# Nanobody substitutions against a rhodanese domain

This site asks a binder to cover nonpolar helical surface while also accommodating charged side chains and exposed backbone on the neighbouring loops. The target is a rhodanese domain-containing protein from Campylobacterota, possibly a single domain of it. All structures and changes in binding described here are computed, not measured.

Target sequence: MKKPMNVLYWVAMIALIFYFAYTKGWILANFDSITAKQAETLLVNDDNVTLLDVRSIPEYKIGHVRGAKLIPLGKLEANLDKLKSDKNKKIIVYCRSGNRSVAASRILEKHGFVPLNVKQGMIGLLGTDLEIVK

Starting nanobody: QVQLVESGGGLVQAGGSLRLSCAASGFTSSILMIAWFRRAPGKEREFVAYIRLRDDATEYTDSVKGRFTISRDHAKNTVSLQMNSLRPEDTAVYYCAKIQREGKTYKTYWGQGTRVTVSA

In silico complex, binder last:
């Protein structure tokens, strides 16, 4: 059998594809993802939601959805106490484009929260009627 | 309320190309970015691409990366979306939008939309 290195190459490529899909929240996601419009509808109509921005502090200060709590992704797991009262709520989670909020949603789900990941993140939310504040 | 005018939509076979254009009466310093959104039949409006006017930085939704290119003509004050390798799932009404700073908030202004149909 020729080329065990070719087999290893293809195994590695498949593993990278799987890892990429996992980081995008396409596979093995124990949380729901929602559209920006669905997030808007929940924020307008449901009293039992919390909005979480997991972007950096500078990104938040440039502009964020009114009422969003800020906990940057890198500090989220260490600061879950700030969400203690939100365990019985849906937590709408957004970042800039939807990638960091997948990681945030996994952290939240692991610790018993109910995250709703916003697809396309802040960029998608700019296409809604939600108020963006500094 | 500056009006945005989209053009360039139409019918094209899969694998083909279209170029959409978005014109405004001028790009002021209060405009953060020009973006394209699309609404497919029965679906919600979704982000496609933007160009930030300060530095021409661009971003694309994953499903169009490598196929769509957003660009700006500084002389004509237009933003274009070149759509290559079109697929039936790209069928939608495409909207040009500007995101403009107004005081301490940002507001999104929409064009009327241009229809793109990609046949199998």
């Amino acid at each position: 059998m020729k080329k065990p290195m070719n087999v290893l190459y293809w195994v590695a490529m498949i593993a990278l594809i799987f890892y990429f899909a996992y980081t995008k929240g396409w596979i093995l996601a124990n949380f729901d993802s929602i559209t920006a419009k669905q997030a808007e509808t929940l924020l307008v109509n449901d009293d039992n939601v919390t909005l979480l921005d997991v972007r950096s502090i500078p990104e938040y200060k440039i502009g964020h959805v009114r009422g969003a709590k800020l906990i940057p992704l890198g500090k989220l797991e260490a600061n879950l106490d700030k969400l203690k009262s939100d365990k019985n709520k849906k937590i709408i989670v957004y970042c800039r484009s939807g990638n960091r909020s997948v990681a945030a949603s996994r952290i939240l789900e692991k610790h018993g929260f109910v995250p709703l990941n916003v697809k396309q993140g802040m960029i998608g939310l700019l296409g809604t009627d939600l108020e963006i504040v500094k | 309320q500056v009006q945005l005018v989209e053009s360039g939509g139409g019918l094209v076979q899969a694998g083909g190309s279209l170029r959409l254009s978005c014109a405004a009466s001028g790009f002021t310093s209060s405009i953060l970015m020009i973006a394209w959104f699309r609404r497919a039949p029965g679906k919600e409006r979704e982000f496609v691409a933007y160009i930030r006017l300060r530095d021409d930085a661009t971003e694309y939704t994953d499903s169009v990366k490598g196929r769509f290119t957003i660009s700006r003509d500084h002389a004509k004050n237009t933003v274009s979306l070149q759509m290559n390798s079109l697929r039936p799932e790209d069928t939608a009404v495409y909207y040009c939008a500007k995101i403009q700073r107004e005081g301490k908030t940002y507001k999104t202004y929409w064009g009327q939309g241009t229809r793109v149909t990609v046949s199998a």

Numbering runs sequentially along each chain and follows no antibody scheme. Substitutions are always in the binder, and each variant is compared with the incumbent, the best design so far.

## 1. Y50I, E59D, R101H

In CDR2, Y50 and E59 rest against target I123, and E59 forms a salt bridge with target R96. In CDR3, R101 lies near the like charge of target K134.

The variant ranks lower than the start. It yields no reliable pose, so the loss cannot be traced to a particular contact or substitution.

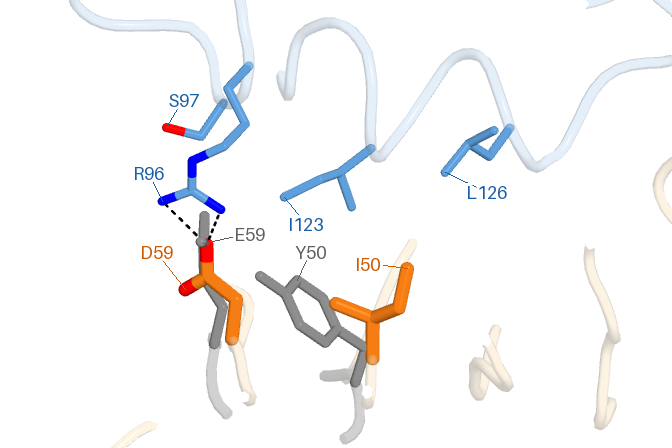
E59D and Y50I beside target R96, S97, I123 and L126, with old side chains gray, new ones orange and target residues blue. Only one of the repeated predictions is pictured each time, with dashes for its possible hydrogen bonds; some don't hold up in repeat predictions, and the text doesn't count them.

## 2. S29D

S29, in CDR1, has no persistent contact with the target.

The ranking is essentially unchanged, and the start remains the incumbent. D29 finds no partner either, probably because it lies outside the interface.

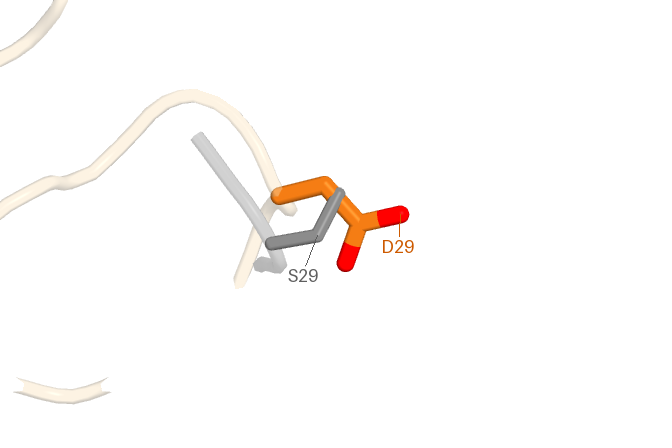
S29D, with no target residue near enough to draw.

## 3. E59M, K104V, T105L

E59 meets target R96 and I123. In CDR3, K104 shares a backbone hydrogen bond with target K134, while T105 grazes target E131, I132 and V133.

The result is a predicted loss. The variant cannot be placed with confidence, which leaves the cause open.

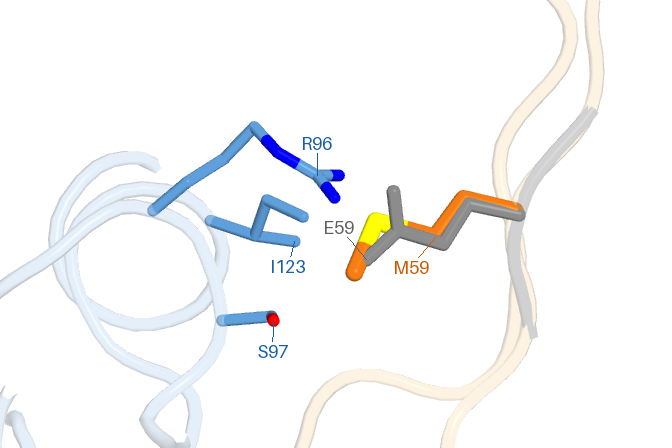
E59M laid onto the earlier design's pose, near target R96, S97 and I123.

## 4. I31T, I34M, K104D

I31 and I34, in CDR1, make no lasting target contact. K104 bonds to target K134, main chain to main chain.

This combination is inferior by the score and has no dependable pose. The CDR1 changes might disturb the nanobody's own packing, but no contact shows this.

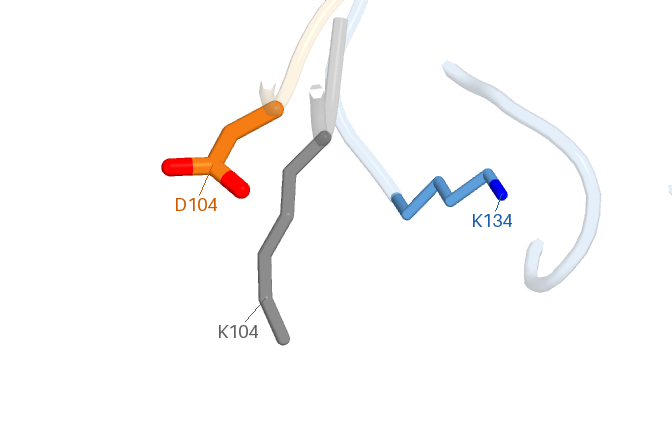
K104D laid onto the earlier design's pose, beside target K134.

## 5. E59G, R101Y, Y106H

E59 contacts target R96 and I123, and R101 sits near target K134. Y106, in CDR3, lies against target I132 and K134, pairs backbones with I132, and hydrogen-bonds to the backbone of target I62.

The variant ranks lower, and its placement is uncertain. Glycine adds flexibility and histidine offers less nonpolar surface than tyrosine, but neither effect is isolated.

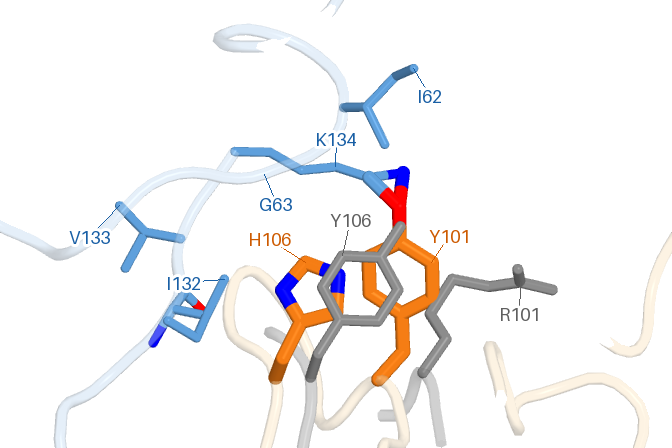
Y106H and R101Y among target I62, G63, I132, V133 and K134.

## 6. R101D

R101 holds its positive charge close to that of target K134.

The predicted gain is large, and this variant becomes the incumbent. D101 forms a salt bridge with target K134, and binder G103 gains a backbone hydrogen bond to the same lysine. Turning repulsion into attraction probably lets CDR3 settle against the end of the target chain.

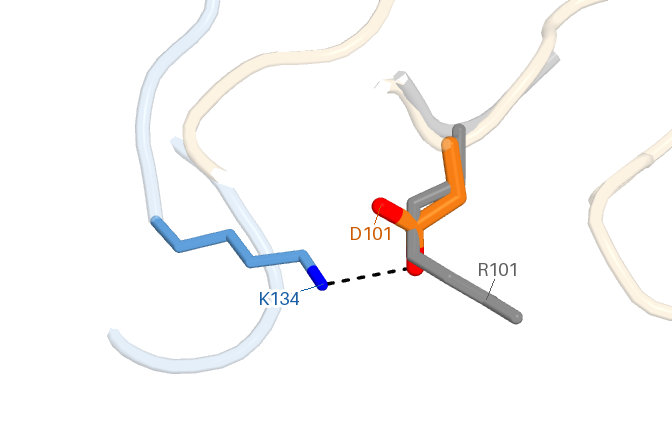
R101D next to target K134.

## 7. M33D

M33, in CDR1, only brushes target L126.

The variant ranks far lower, with no trustworthy pose. So light a contact hardly explains the size of the loss. One possibility is that a carboxylate is costly to shield from water in nonpolar surroundings.

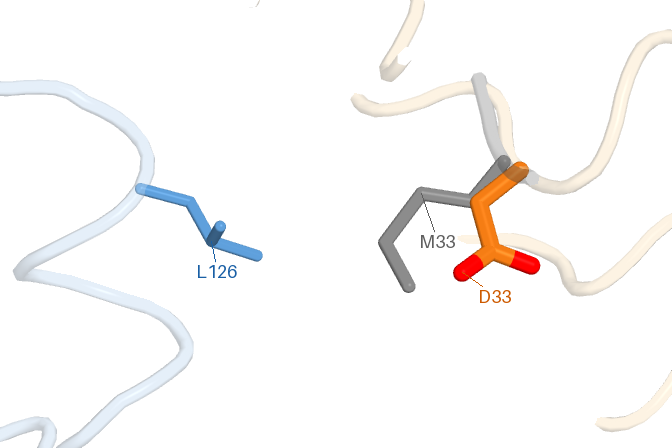
M33D near target L126.

## 8. M33L, K104E, Y106I

M33 skims target L126, and K104 pairs backbones with target K134. Y106 leans on target I62, I132 and K134 and hydrogen-bonds to the backbones of I62 and I132.

This variant is superior by the score, and all three substitutions carry forward alongside R101D. L33 and E104 keep their predecessors' contacts. I106 gives up target I62 but retains the rest, and binder D101 now also presses against target K134. Extra negative charge near that lysine may help, as may a more compact residue at 106, but the credit cannot be divided.

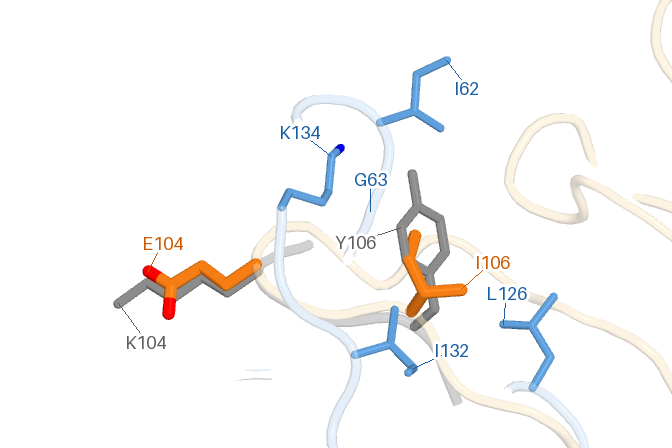
Y106I and K104E with target I62, G63, L126, I132 and K134.

## 9. L33N, E59R, G103N

L33 lightly contacts target L126, E59 pairs with target R96, and the G103 backbone bonds to target K134.

A large predicted loss follows. N33 has no stable contact. R59 reaches target S97 and I123 but brings a like charge beside R96. N103 loses the backbone bond, and binder D101 and I106 no longer nestle against target K134, although binder R45 gains a bond to the backbone of target G127. Repulsion and a CDR3 distorted by losing glycine are both plausible causes.

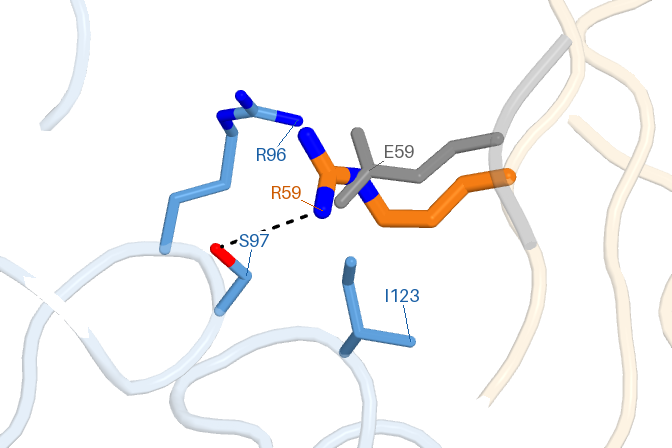
E59R beside target R96, S97 and I123.

## 10. Y50I, E59L, D101Y

Y50 touches target I123, while E59 and D101 form salt bridges with target R96 and K134, respectively.

The variant is inferior by the score. I50 and L59 both contact target I123, and Y101 lies against target K134, but the salt bridges are gone and binder I106 loses its contact with that lysine. Removing the charge at 101 is a likely contributor, though it is not tested alone.

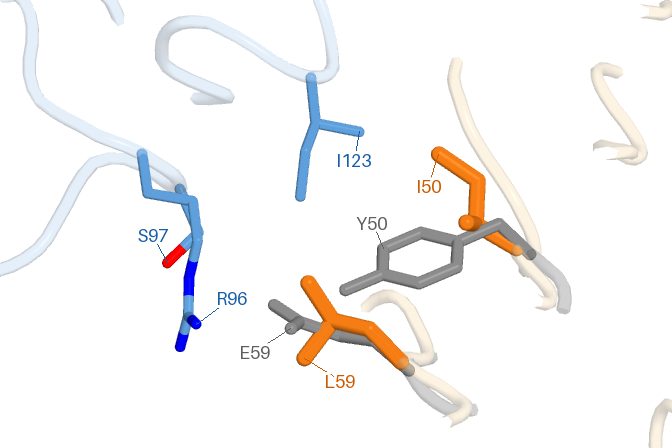
E59L and Y50I near target R96, S97 and I123.

## 11. E59Y

In the incumbent, E59 makes a salt bridge to target R96.

The variant ranks about level and is not kept. Y59 lies against target S97 and I123 instead. Either this packing offsets the lost salt bridge, or the bridge contributes little.

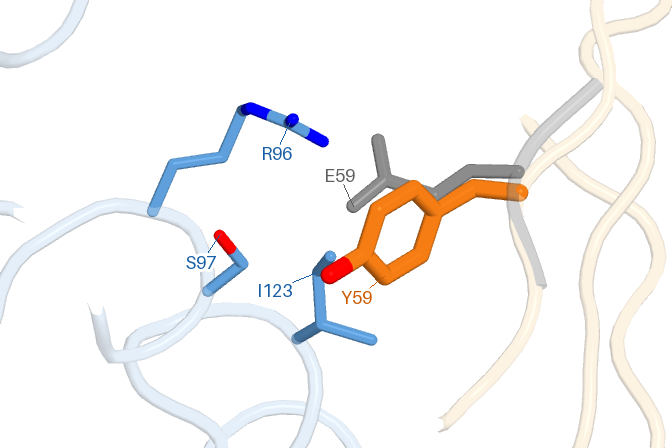
E59Y with target R96, S97 and I123.

## 12. I106G

I106 fits against target I132 and K134 and pairs backbones with I132.

Glycine ranks far lower, and no convincing pose emerges. It could in principle make the same backbone bond, so the likely cost is lost side-chain packing and a floppier loop.

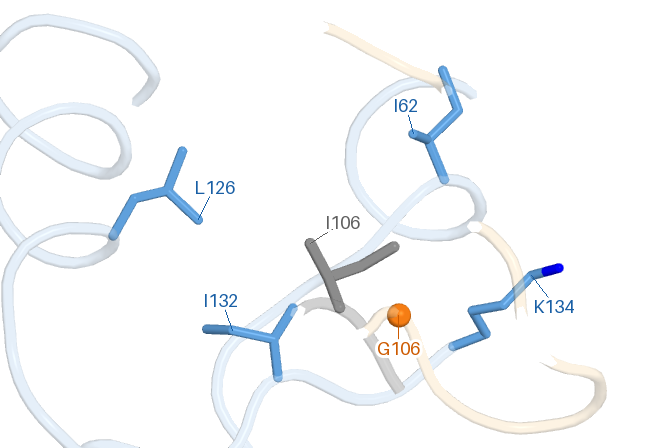
I106G among target I62, L126, I132 and K134.

## 13. Y50N, I99L, I106V

Y50 contacts target I123, I99 in CDR3 contacts target L126, and I106 engages target I132 and K134.

The predicted loss is large. L99 and V106 preserve their contacts, and binder R45 gains a bond to the backbone of target G127, but N50 loses touch with the target. Uncovering target I123 may be responsible, although subtler misfits at 99 or 106 cannot be excluded.

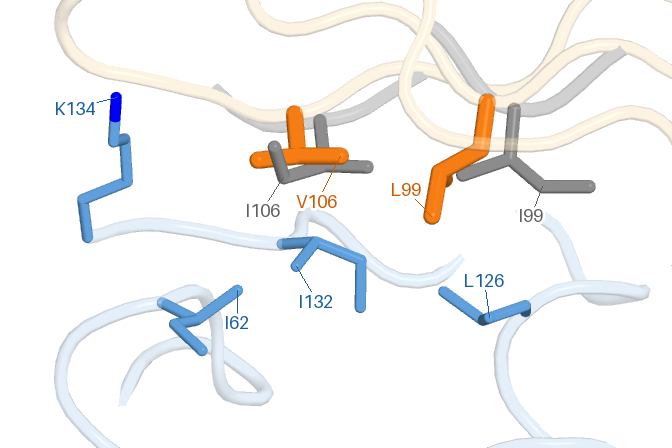
I106V and I99L near target I62, L126, I132 and K134.

## 14. T108N

T108, in CDR3, hydrogen-bonds to the backbone of target L126.

Asparagine ranks lower. N108 bonds to the backbones of target L126 and T128, yet binder I106 loses its packing against target K134. The longer side chain may shift the loop at a cost that the added bond does not repay.

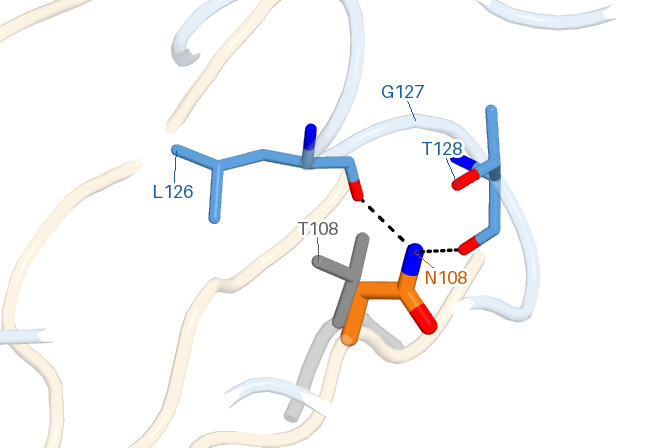
T108N beside target L126, G127 and T128.

## 15. I99Y, G103Y, T108I

I99 rests on target L126, T108 bonds to that residue's backbone, and the G103 backbone bonds to target K134.

By the score, this variant is far inferior. Its pose is unresolved. Crowding from larger side chains and loss of the threonine hydroxyl are possible reasons.

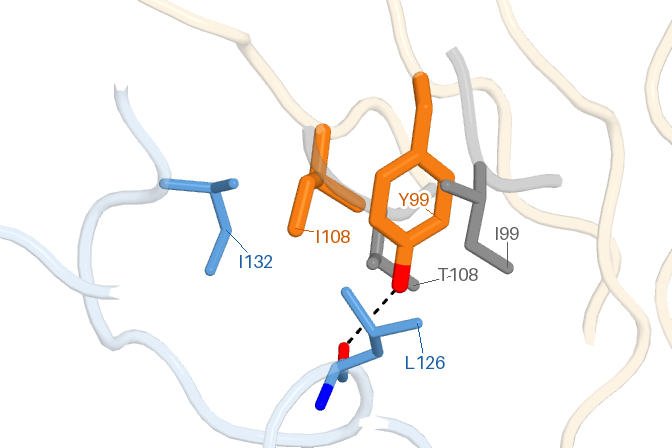
I99Y and T108I near target L126 and I132.

## 16. I99P

I99 makes a nonpolar contact with target L126.

Proline brings a large predicted loss. P99 still meets that leucine, and binder Y50 gains a hydrogen bond to target R96. In the framework, however, F47 loses its backbone bond to target Q120 and D62 its salt bridge to target K24. Proline's constrained backbone may alter how the whole nanobody sits.

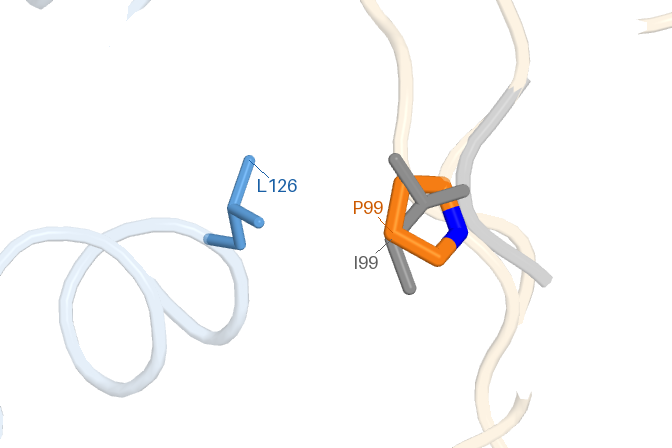
I99P next to target L126.

## The resulting design

The best design is variant 8, carrying M33L, R101D, K104E and Y106I. It ranks far higher than the start, and its interface is predicted with moderate confidence.

Final sequence: QVQLVESGGGLVQAGGSLRLSCAASGFTSSILLIAWFRRAPGKEREFVAYIRLRDDATEYTDSVKGRFTISRDHAKNTVSLQMNSLRPEDTAVYYCAKIQDEGETIKTYWGQGTRVTVSA

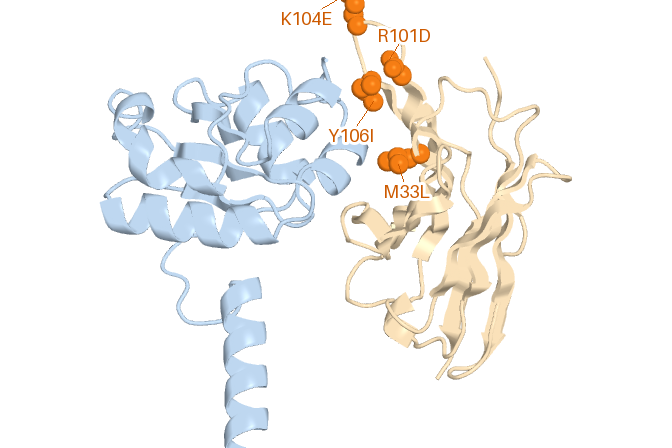
The whole final complex, with the target pale blue, the binder pale orange and side chains that differ from the start as orange spheres.

## What this target wants from a binder

The predictions most clearly favor an acidic residue at binder position 101, facing target K134. Around it, CDR3 uses the backbones of G103, E104 and I106 to hold target K134 and I132. They also favor a substantial hydrophobic side chain at 106, with isoleucine at 99 and threonine at 108 against target L126.

Elsewhere, the preferred design keeps a nonpolar residue at 33 and tyrosine at 50, over target I123, while position 59 accepts glutamate or tyrosine. Its framework contacts are modelled but never varied: F37 and W110 with target G127, E44 with target T35 and K37, F47 with target Q120 and I123, T61 with target Q120, and D62 with target K24.

Single substitutions argue against arginine at 101, aspartate at 33, proline at 99, glycine at 106 and asparagine at 108. Combined ones suggest, less firmly, avoiding a positive charge at 59, a small polar residue at 50 and the replacement of glycine at 103.